Designing a minibinder against a cupin domain

A tryptophan in a loop, next to a sheet rich in valines and phenylalanines, marks this site on the (S)-ureidoglycine aminohydrolase cupin domain-containing protein of Paraburkholderia atlantica. The binder is a helical protein of 83 residues. Every structure and every effect on binding described here comes from computation, with no experiment behind it.

Target sequence: MKVQQIKQSIALQGLEDWSTAGLARTPEIRVSEPGIYRRSVRQSEVMHFLSGRGRFTPDGEDAIHFTGGDTLFFEAHTEGTWEVEETMRKVYVIF

Starting binder sequence: NELKKEFFNLAEKGIEELKKRGEKEAVKDLEEILKKAKEKFKEGKTKEALKFVIKKRAKMPPSSVLGQEVFLKLIFTLAGMIQ

Predicted complex (target, then binder):
Amino acid sequence: MKVQQIKQSIALQGLEDWSTAGLARTPEIRVSEPGIYRRSVRQSEVMHFLSGRGRFTPDGEDAIHFTGGDTLFFEAHTEGTWEVEETMRKVYVIF
Amino acid sequence: NELKKEFFNLAEKGIEELKKRGEKEAVKDLEEILKKAKEKFKEGKTKEALKFVIKKRAKMPPSSVLGQEVFLKLIFTLAGMIQ
């Protein structure tokens, strides 16, 4: 299983709440407009969607549909296609 | 070391707040996370601690908003430690 998802119907607060929650490092934010994007994730990655809607289809696997509030966990060497339907804003850490 | 200190501070504050809200299952999970993390940090296996928190959060009801927030922040702190 290359990608795990945690569904959460309510997205966490924005960056200011994130930074005041005791994190020593503010996670990076990425914004992606609607579109189809090929993605190769060589390292492990965790991301949390602040807003947006779409799907990520790992190569050879079923599509994973996401919305704001969801968290995705990628194992190293995950390849797939993003289909962004609504501008997505996410915080992420590559590790 | 700063991220490790923040991890424990966040976890300890999370236990306190979750107890105030009566979130007994989340408190038990967080106490297990603290034990697991301390063990794994000594072994240099922070990624195993991260996977443990991910597993616990995945089973948490979405309606446990505070628990979901605390565990998510712990996950990102652990990921930053591995980075």
């Amino acid at each position: 299983m290359k990608v795990q998802q945690i569904k959460q119907s309510i997205a966490l607060q924005g960056l200011e709440d994130w930074s005041t929650a005791g994190l020593a490092r503010t996670p990076e934010i990425r914004v992606s407009e609607p579109g189809i994007y090929r993605r190769s994730v060589r390292q492990s990655e965790v991301m949390h969607f602040l807003s947006g809607r779409g799907r990520f289809t790992p190569d050879g696997e079923d599509a994973i549909h996401f919305t704001g509030g969801d968290t995705l966990f990628f194992e190293a060497h995950t390849e797939g296609t993003w289909e962004v339907e609504e501008t997505m804003r996410k915080v992420y850490v590559i590790f | 070391n700063e991220l490790k200190k923040e991890f424990f501070n966040l976890a300890e504050k999370g236990i306190e707040e979750l107890k105030k809200r009566g979130e007994k299952e989340a408190v038990k999970d967080l106490e297990e996370i603290l034990k697991k993390a301390k063990e794994k940090f000594k072994e240099g296996k922070t990624k195993e601690a991260l996977k443990f928190v991910i597993k616990k959060r995945a089973k948490m009801p979405p309606s446990s908003v505070l628990g979901q927030e605390v565990f998510l922040k712990l996950i990102f702190t652990l990921a930053g430690m591995i980075q």

At the start, the binder lays helices 3 and 4 across the target's strands, while helix 1 meets the loop beyond the target's Trp18. Each round makes one mutation in the template, meaning the best binder up to that point, and is judged against it.

1. What is the expected effect of Q68L on binding? It is expected to diminish binding. The binder's Gln68, in helix 4, rests against the target's Gln8, and leucine keeps that contact. Nearby, however, the binder's Arg57 loses its hydrogen bond to the target's Thr71, and binder Ala58 leaves target Ile6. A hydrocarbon side chain may suit this polar neighbourhood less well than an amide does.

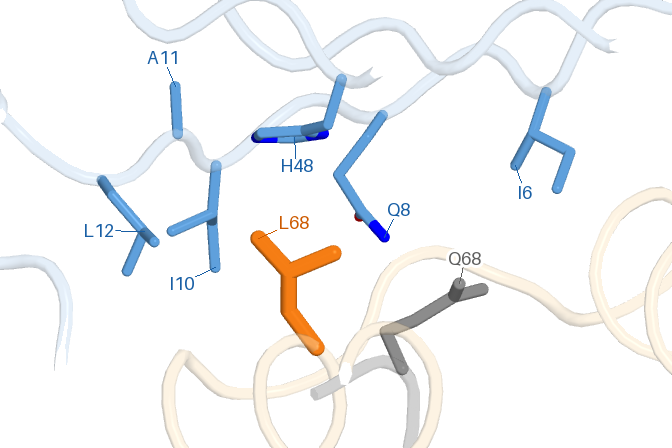
Q68L near the target's Gln8, Ile10 and Leu12, with the old side chain gray, the new one orange and target residues blue. In every panel, a dashed line is a polar contact in that particular model; the text follows the consensus of the predictions, so the two can differ.

2. Does binding rise after Q68R? No, it is predicted to fall sharply. The variant cannot be placed reliably on the target, so there are no new contacts to compare. Arginine is polar, like glutamine, but its extra length and positive charge may be hard to accommodate beside the target's Gln8.

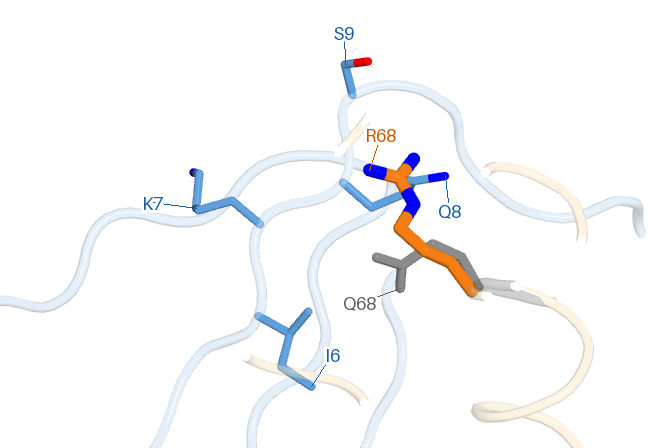
Q68R laid onto the template's pose, near the target's Ile6, Lys7, Gln8 and Ser9.

3. Can F76N be made without fear of losing binding? No, predicted binding drops steeply. The binder's Phe76, in helix 4, sits in a pocket formed by the target's Trp18, Pro27, Val46, Met47, His48, Val91, Tyr92 and Val93. With asparagine, no dependable binding arrangement emerges. A small polar amide presumably cannot fill a space that suits a large, nonpolar ring.

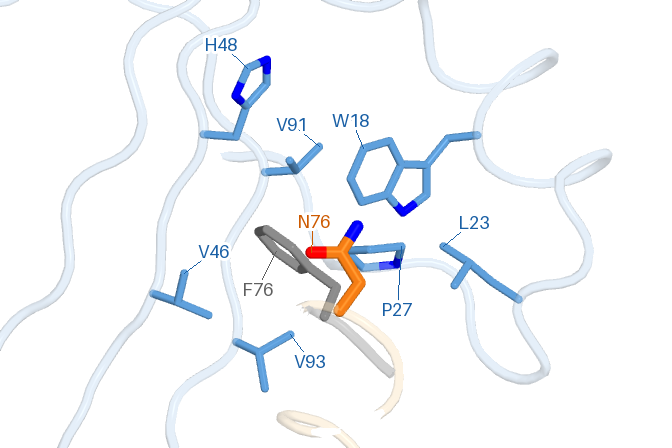
F76N laid onto the template's pose, among the target's Trp18, Pro27, Val46, His48, Val91 and Val93.

4. Would E2P hurt how the binder sticks to the target? No, it is predicted to help. The binder's Glu2, at the start of helix 1, has no lasting target contact, and proline only grazes the target's Ala21. The binder shifts, though: its Lys51 now meets the target's Phe73 and forms a salt bridge with target Glu75, while its Ile54 reaches target Gln4. Hydrogen bonds to the target's Ser44 and Thr71 are lost. Proline is often comfortable at the start of a helix, and the benefit probably comes indirectly, through the new placement. E2P joins the template.

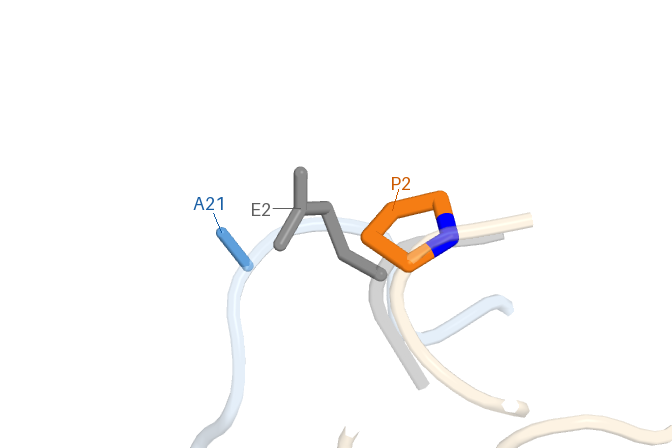
E2P near the target's Ala21, with the old binder laid onto the new pose.

5. Does R57I make this a weaker binder? Yes, a much weaker one in the prediction. The binder's Arg57, in helix 3, leans on the target's Ile6, whereas isoleucine makes no consistent contact. The salt bridge from binder Lys51 to target Glu75 also disappears. Although isoleucine seems a natural partner for Ile6, it apparently lacks the reach of arginine's long side chain.

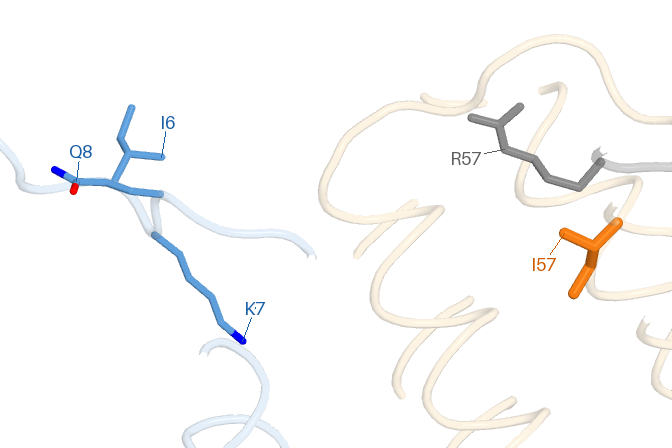
R57I near the target's Ile6, Lys7 and Gln8.

6. Does I54K tend to improve or spoil binding? It is predicted to spoil it badly. The binder's Ile54, in helix 3, touches the target's Gln4 and Phe73. Lysine still meets Phe73 and hydrogen-bonds to Gln4, but the binder moves, and its Lys51 loses both Phe73 and Glu75 of the target. The new hydrogen bond probably cannot repay the cost of putting a charge against an aromatic patch.

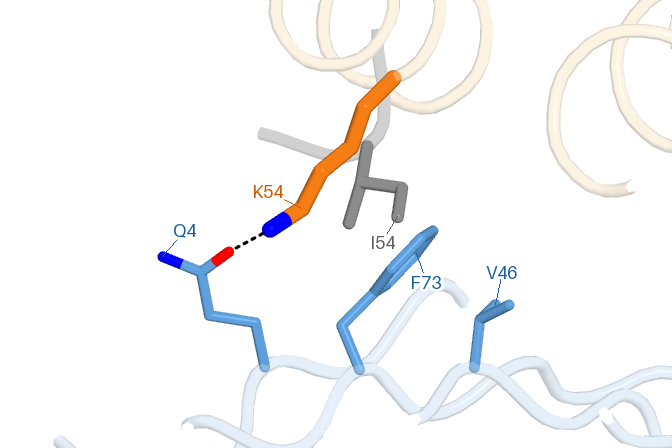
I54K near the target's Gln4, Val46 and Phe73.

7. What effect on binding should be expected from L50M? A large loss is expected. The binder's Leu50, in helix 3, lies against the target's Phe95. Methionine keeps that contact and adds the target's Val46, while binder Phe76 slips away from target Leu15. These small changes do not explain so large a loss, though methionine's greater flexibility may contribute.

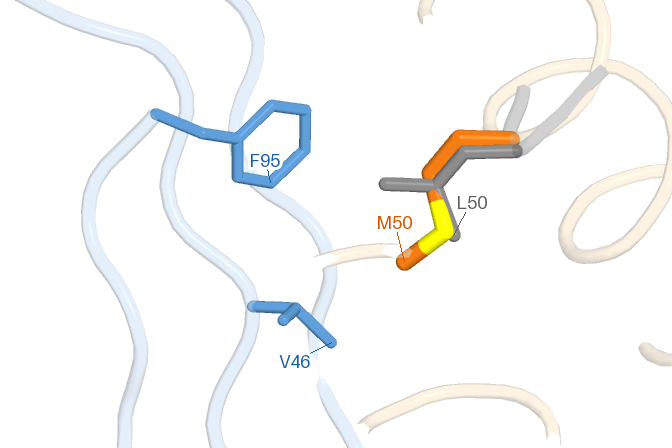
L50M near the target's Val46 and Phe95.

8. Does binding rise after Q68L, now that the template carries Pro2? No, it again falls in the prediction. In this template the binder's Gln68 hydrogen-bonds to the side chain of the target's Ser9 and to the backbone of Ser9 and Ile10. Leucine stays against the target's Gln8 and reaches its Leu12 and His48, but cannot make those bonds. The binder's Leu72 and Lys73 also leave target Leu12. Together with rounds 1 and 2, this suggests that a neutral polar side chain fits best here.

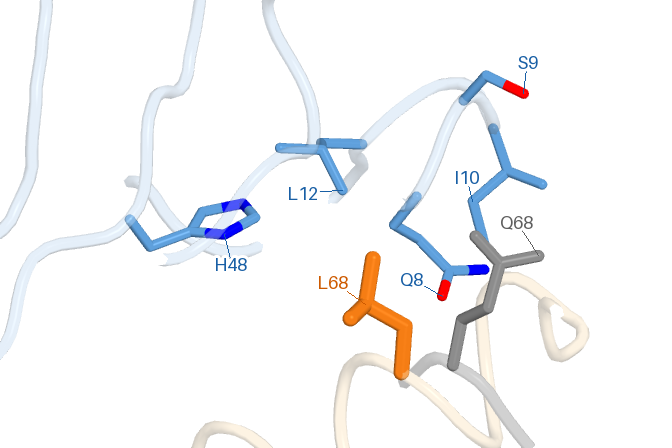
Q68L near the target's Gln8, Ser9, Ile10, Leu12 and His48.

9. Is M81P safe for binding? No, modelled binding drops a long way. The binder's Met81, late in helix 4, only brushes the target's Leu23, and proline loses even that. Elsewhere, the binder's Ile54, Lys73 and Phe76 lose the target's Gln4, Leu12 and Leu15, respectively. Proline lacks the backbone hydrogen needed this far into a helix, so it probably distorts a segment that carries much of the interface.

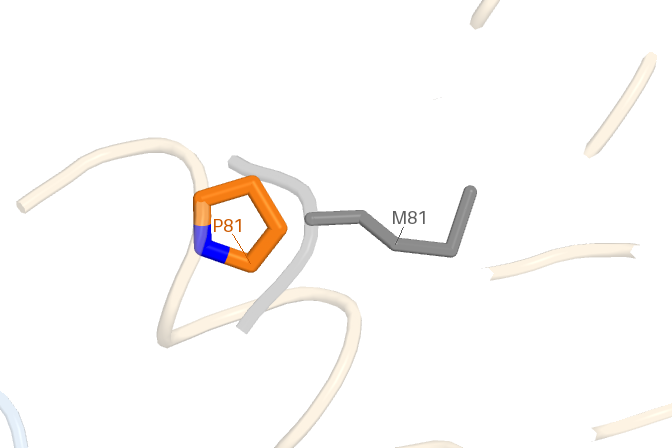
M81P, with no target residue close enough to be drawn.

10. Would L72K hurt the binder's hold on the target? Yes, it is predicted to hurt severely. The binder's Leu72, one helical turn before its Phe76, nestles against the target's Leu12 and His48. With lysine, the binder's position on the target becomes uncertain. The likely problem is burying a charge where leucine covers a largely nonpolar surface.

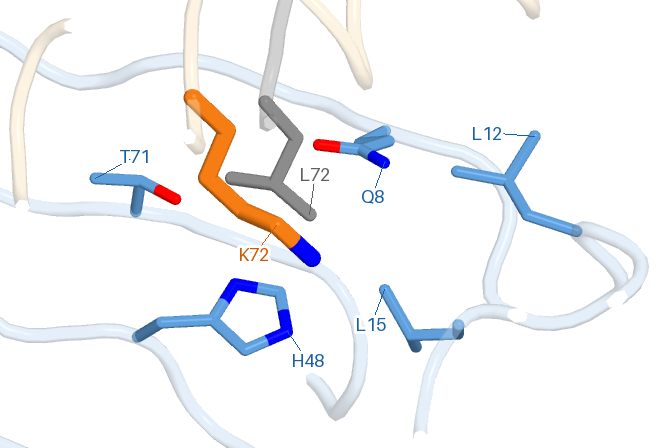
L72K near the target's Leu12, Leu15, His48 and Thr71.

11. Is the binder weaker with I82F? Yes, it is computed to be far weaker. At the end of helix 4, the binder's Ile82 touches the target's Phe95, and its backbone hydrogen-bonds to target Arg25. Phenylalanine preserves both interactions, yet further up the helix the binder loses contacts with the target's Leu12 and Leu15. The bulkier ring may nudge the helix, but the local contacts leave the result unexplained.

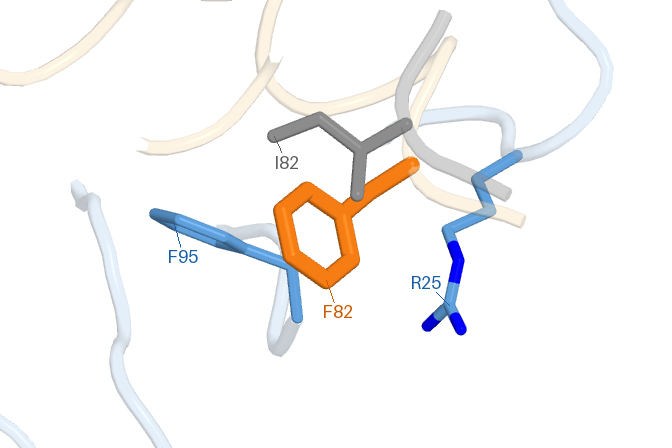
I82F near the target's Arg25 and Phe95.

12. Does I75V improve binding or spoil it? The prediction is that it spoils it. The binder's Ile75, in helix 4, lightly touches the target's Ile6 and Val46. Valine settles against Val46, but the binder's Ile54 loses target Gln4 and its Lys73 loses target Leu12. Being one carbon smaller, valine may fill this space less completely.

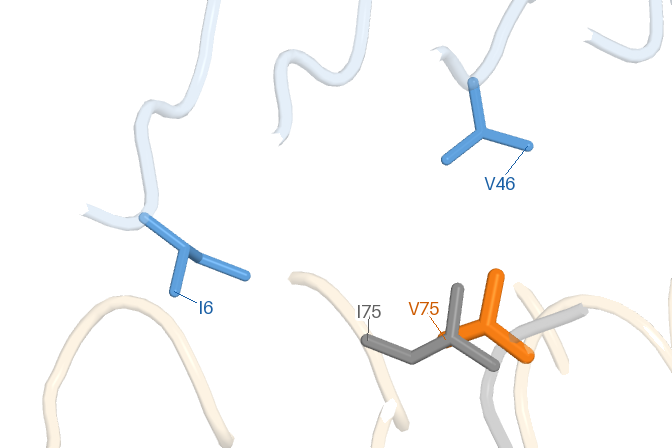
I75V near the target's Ile6 and Val46.

13. How is A58Q expected to affect binding? It is expected to enhance it. The binder's Ala58, in helix 3, only skims the target's strand from Gln4 to Ile6. Glutamine reaches far enough to hydrogen-bond to the backbone of target Gln5, and binder Lys47 regains its bond to target Ser44, although binder Gln68 loses its bonds to target Ser9. An amide is a good partner for exposed strand backbone, which plausibly explains the gain. A58Q is carried forward.

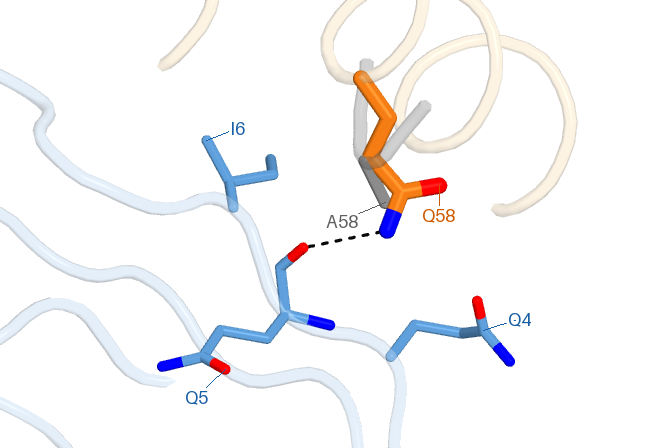
A58Q near the target's Gln4, Gln5 and Ile6.

14. Does binding rise after G80L? Yes, it is predicted to rise. The binder's Gly80, in helix 4, makes backbone hydrogen bonds with the target's Ala24 and Arg25. Leucine trades these for side-chain contact with the target's Thr26, Pro27 and Val93. The binder's Ile82 loses its bond to Arg25, while its Gln83 gains one to the backbone of target Ile94. Leucine probably extends the nonpolar cluster around binder Phe76, and it also favours a helix more than glycine does. G80L enters the template.

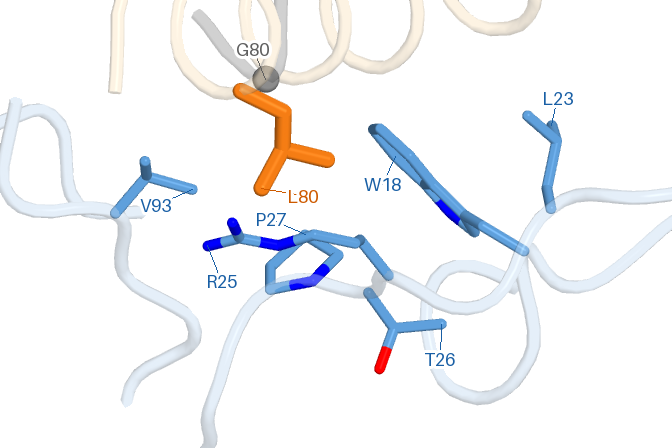
G80L near the target's Arg25, Thr26, Pro27 and Val93.

15. Can I54F be made without sacrificing binding? Yes, predicted binding holds about steady. In this template the binder's Ile54 touches the target's Phe73. Phenylalanine keeps that contact and spreads onto the target's Gln4, Gln5, Ile6, Thr71 and Leu72, with no clear benefit. Taken with round 6, this suggests that nonpolar character matters more here than size. The template keeps Ile54.

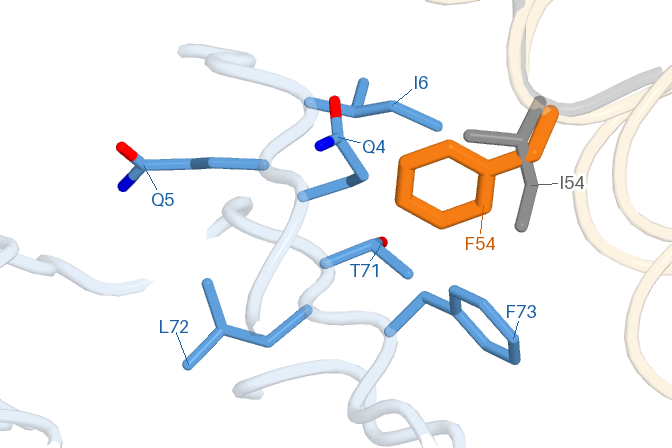
I54F near the target's Gln4, Ile6, Thr71 and Phe73.

16. Would I75L hurt how the binder sticks? No, the prediction shows no real effect. Where the binder's Ile75 just reaches the target's Ile6 and Val46, leucine rests against Val46. Valine made that same contact in round 12 and fared worse, so keeping the side chain's volume seems more important than where it branches. The template keeps Ile75.

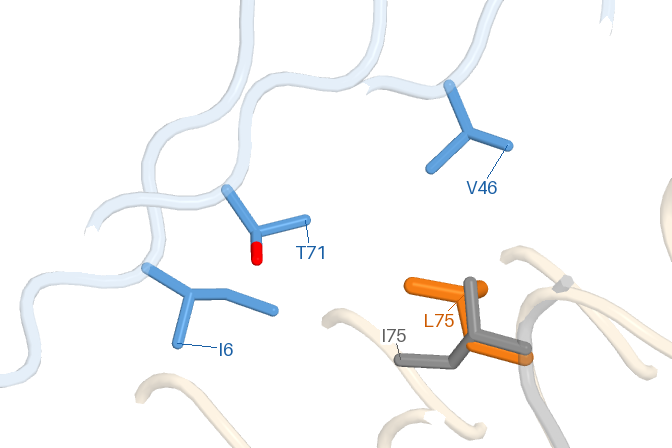
I75L near the target's Ile6, Val46 and Thr71.

The best design overall is the template from round 14, carrying E2P, A58Q and G80L. Its predicted binding is far better than that of the starting binder, and its interface is modelled with confidence.

Final binder sequence: NPLKKEFFNLAEKGIEELKKRGEKEAVKDLEEILKKAKEKFKEGKTKEALKFVIKKRQKMPPSSVLGQEVFLKLIFTLALMIQ

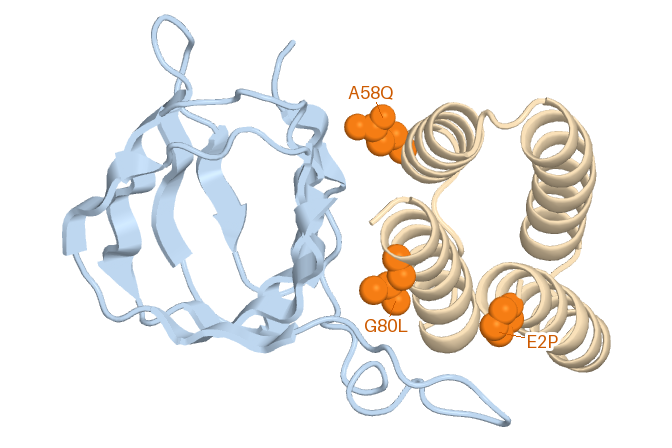
The whole final complex, with the target pale blue, the binder pale orange and side chains that differ from the start shown as orange spheres.

The predictions favor a nonpolar core along the binder's helix 4: phenylalanine at 76 in the pocket by the target's Trp18, leucine at 72 against the target's Leu12 and His48, and leucine at 80 against its Pro27 and Val93. Binder position 75 accepts isoleucine or leucine. The target's Phe95 is best met by binder Leu50 and Ile82, and its Phe73 by isoleucine or phenylalanine at binder position 54.

Around that core, the predictions favor polar side chains with enough reach: binder Gln58 for the backbone of target Gln5, binder Arg57 for target Ile6 and Gln8, and binder Gln68 for Gln8 as well. The binder's Lys51 pairs with the target's Glu75, and proline suits the start of helix 1. They disfavor lysine at binder position 54 or 72, a small polar residue at 76, a smaller side chain at 75, isoleucine at 57, leucine or arginine at 68, and proline at 81. Even the mild-looking L50M and I82F are best avoided, since keeping or adding contacts does not ensure better predicted binding.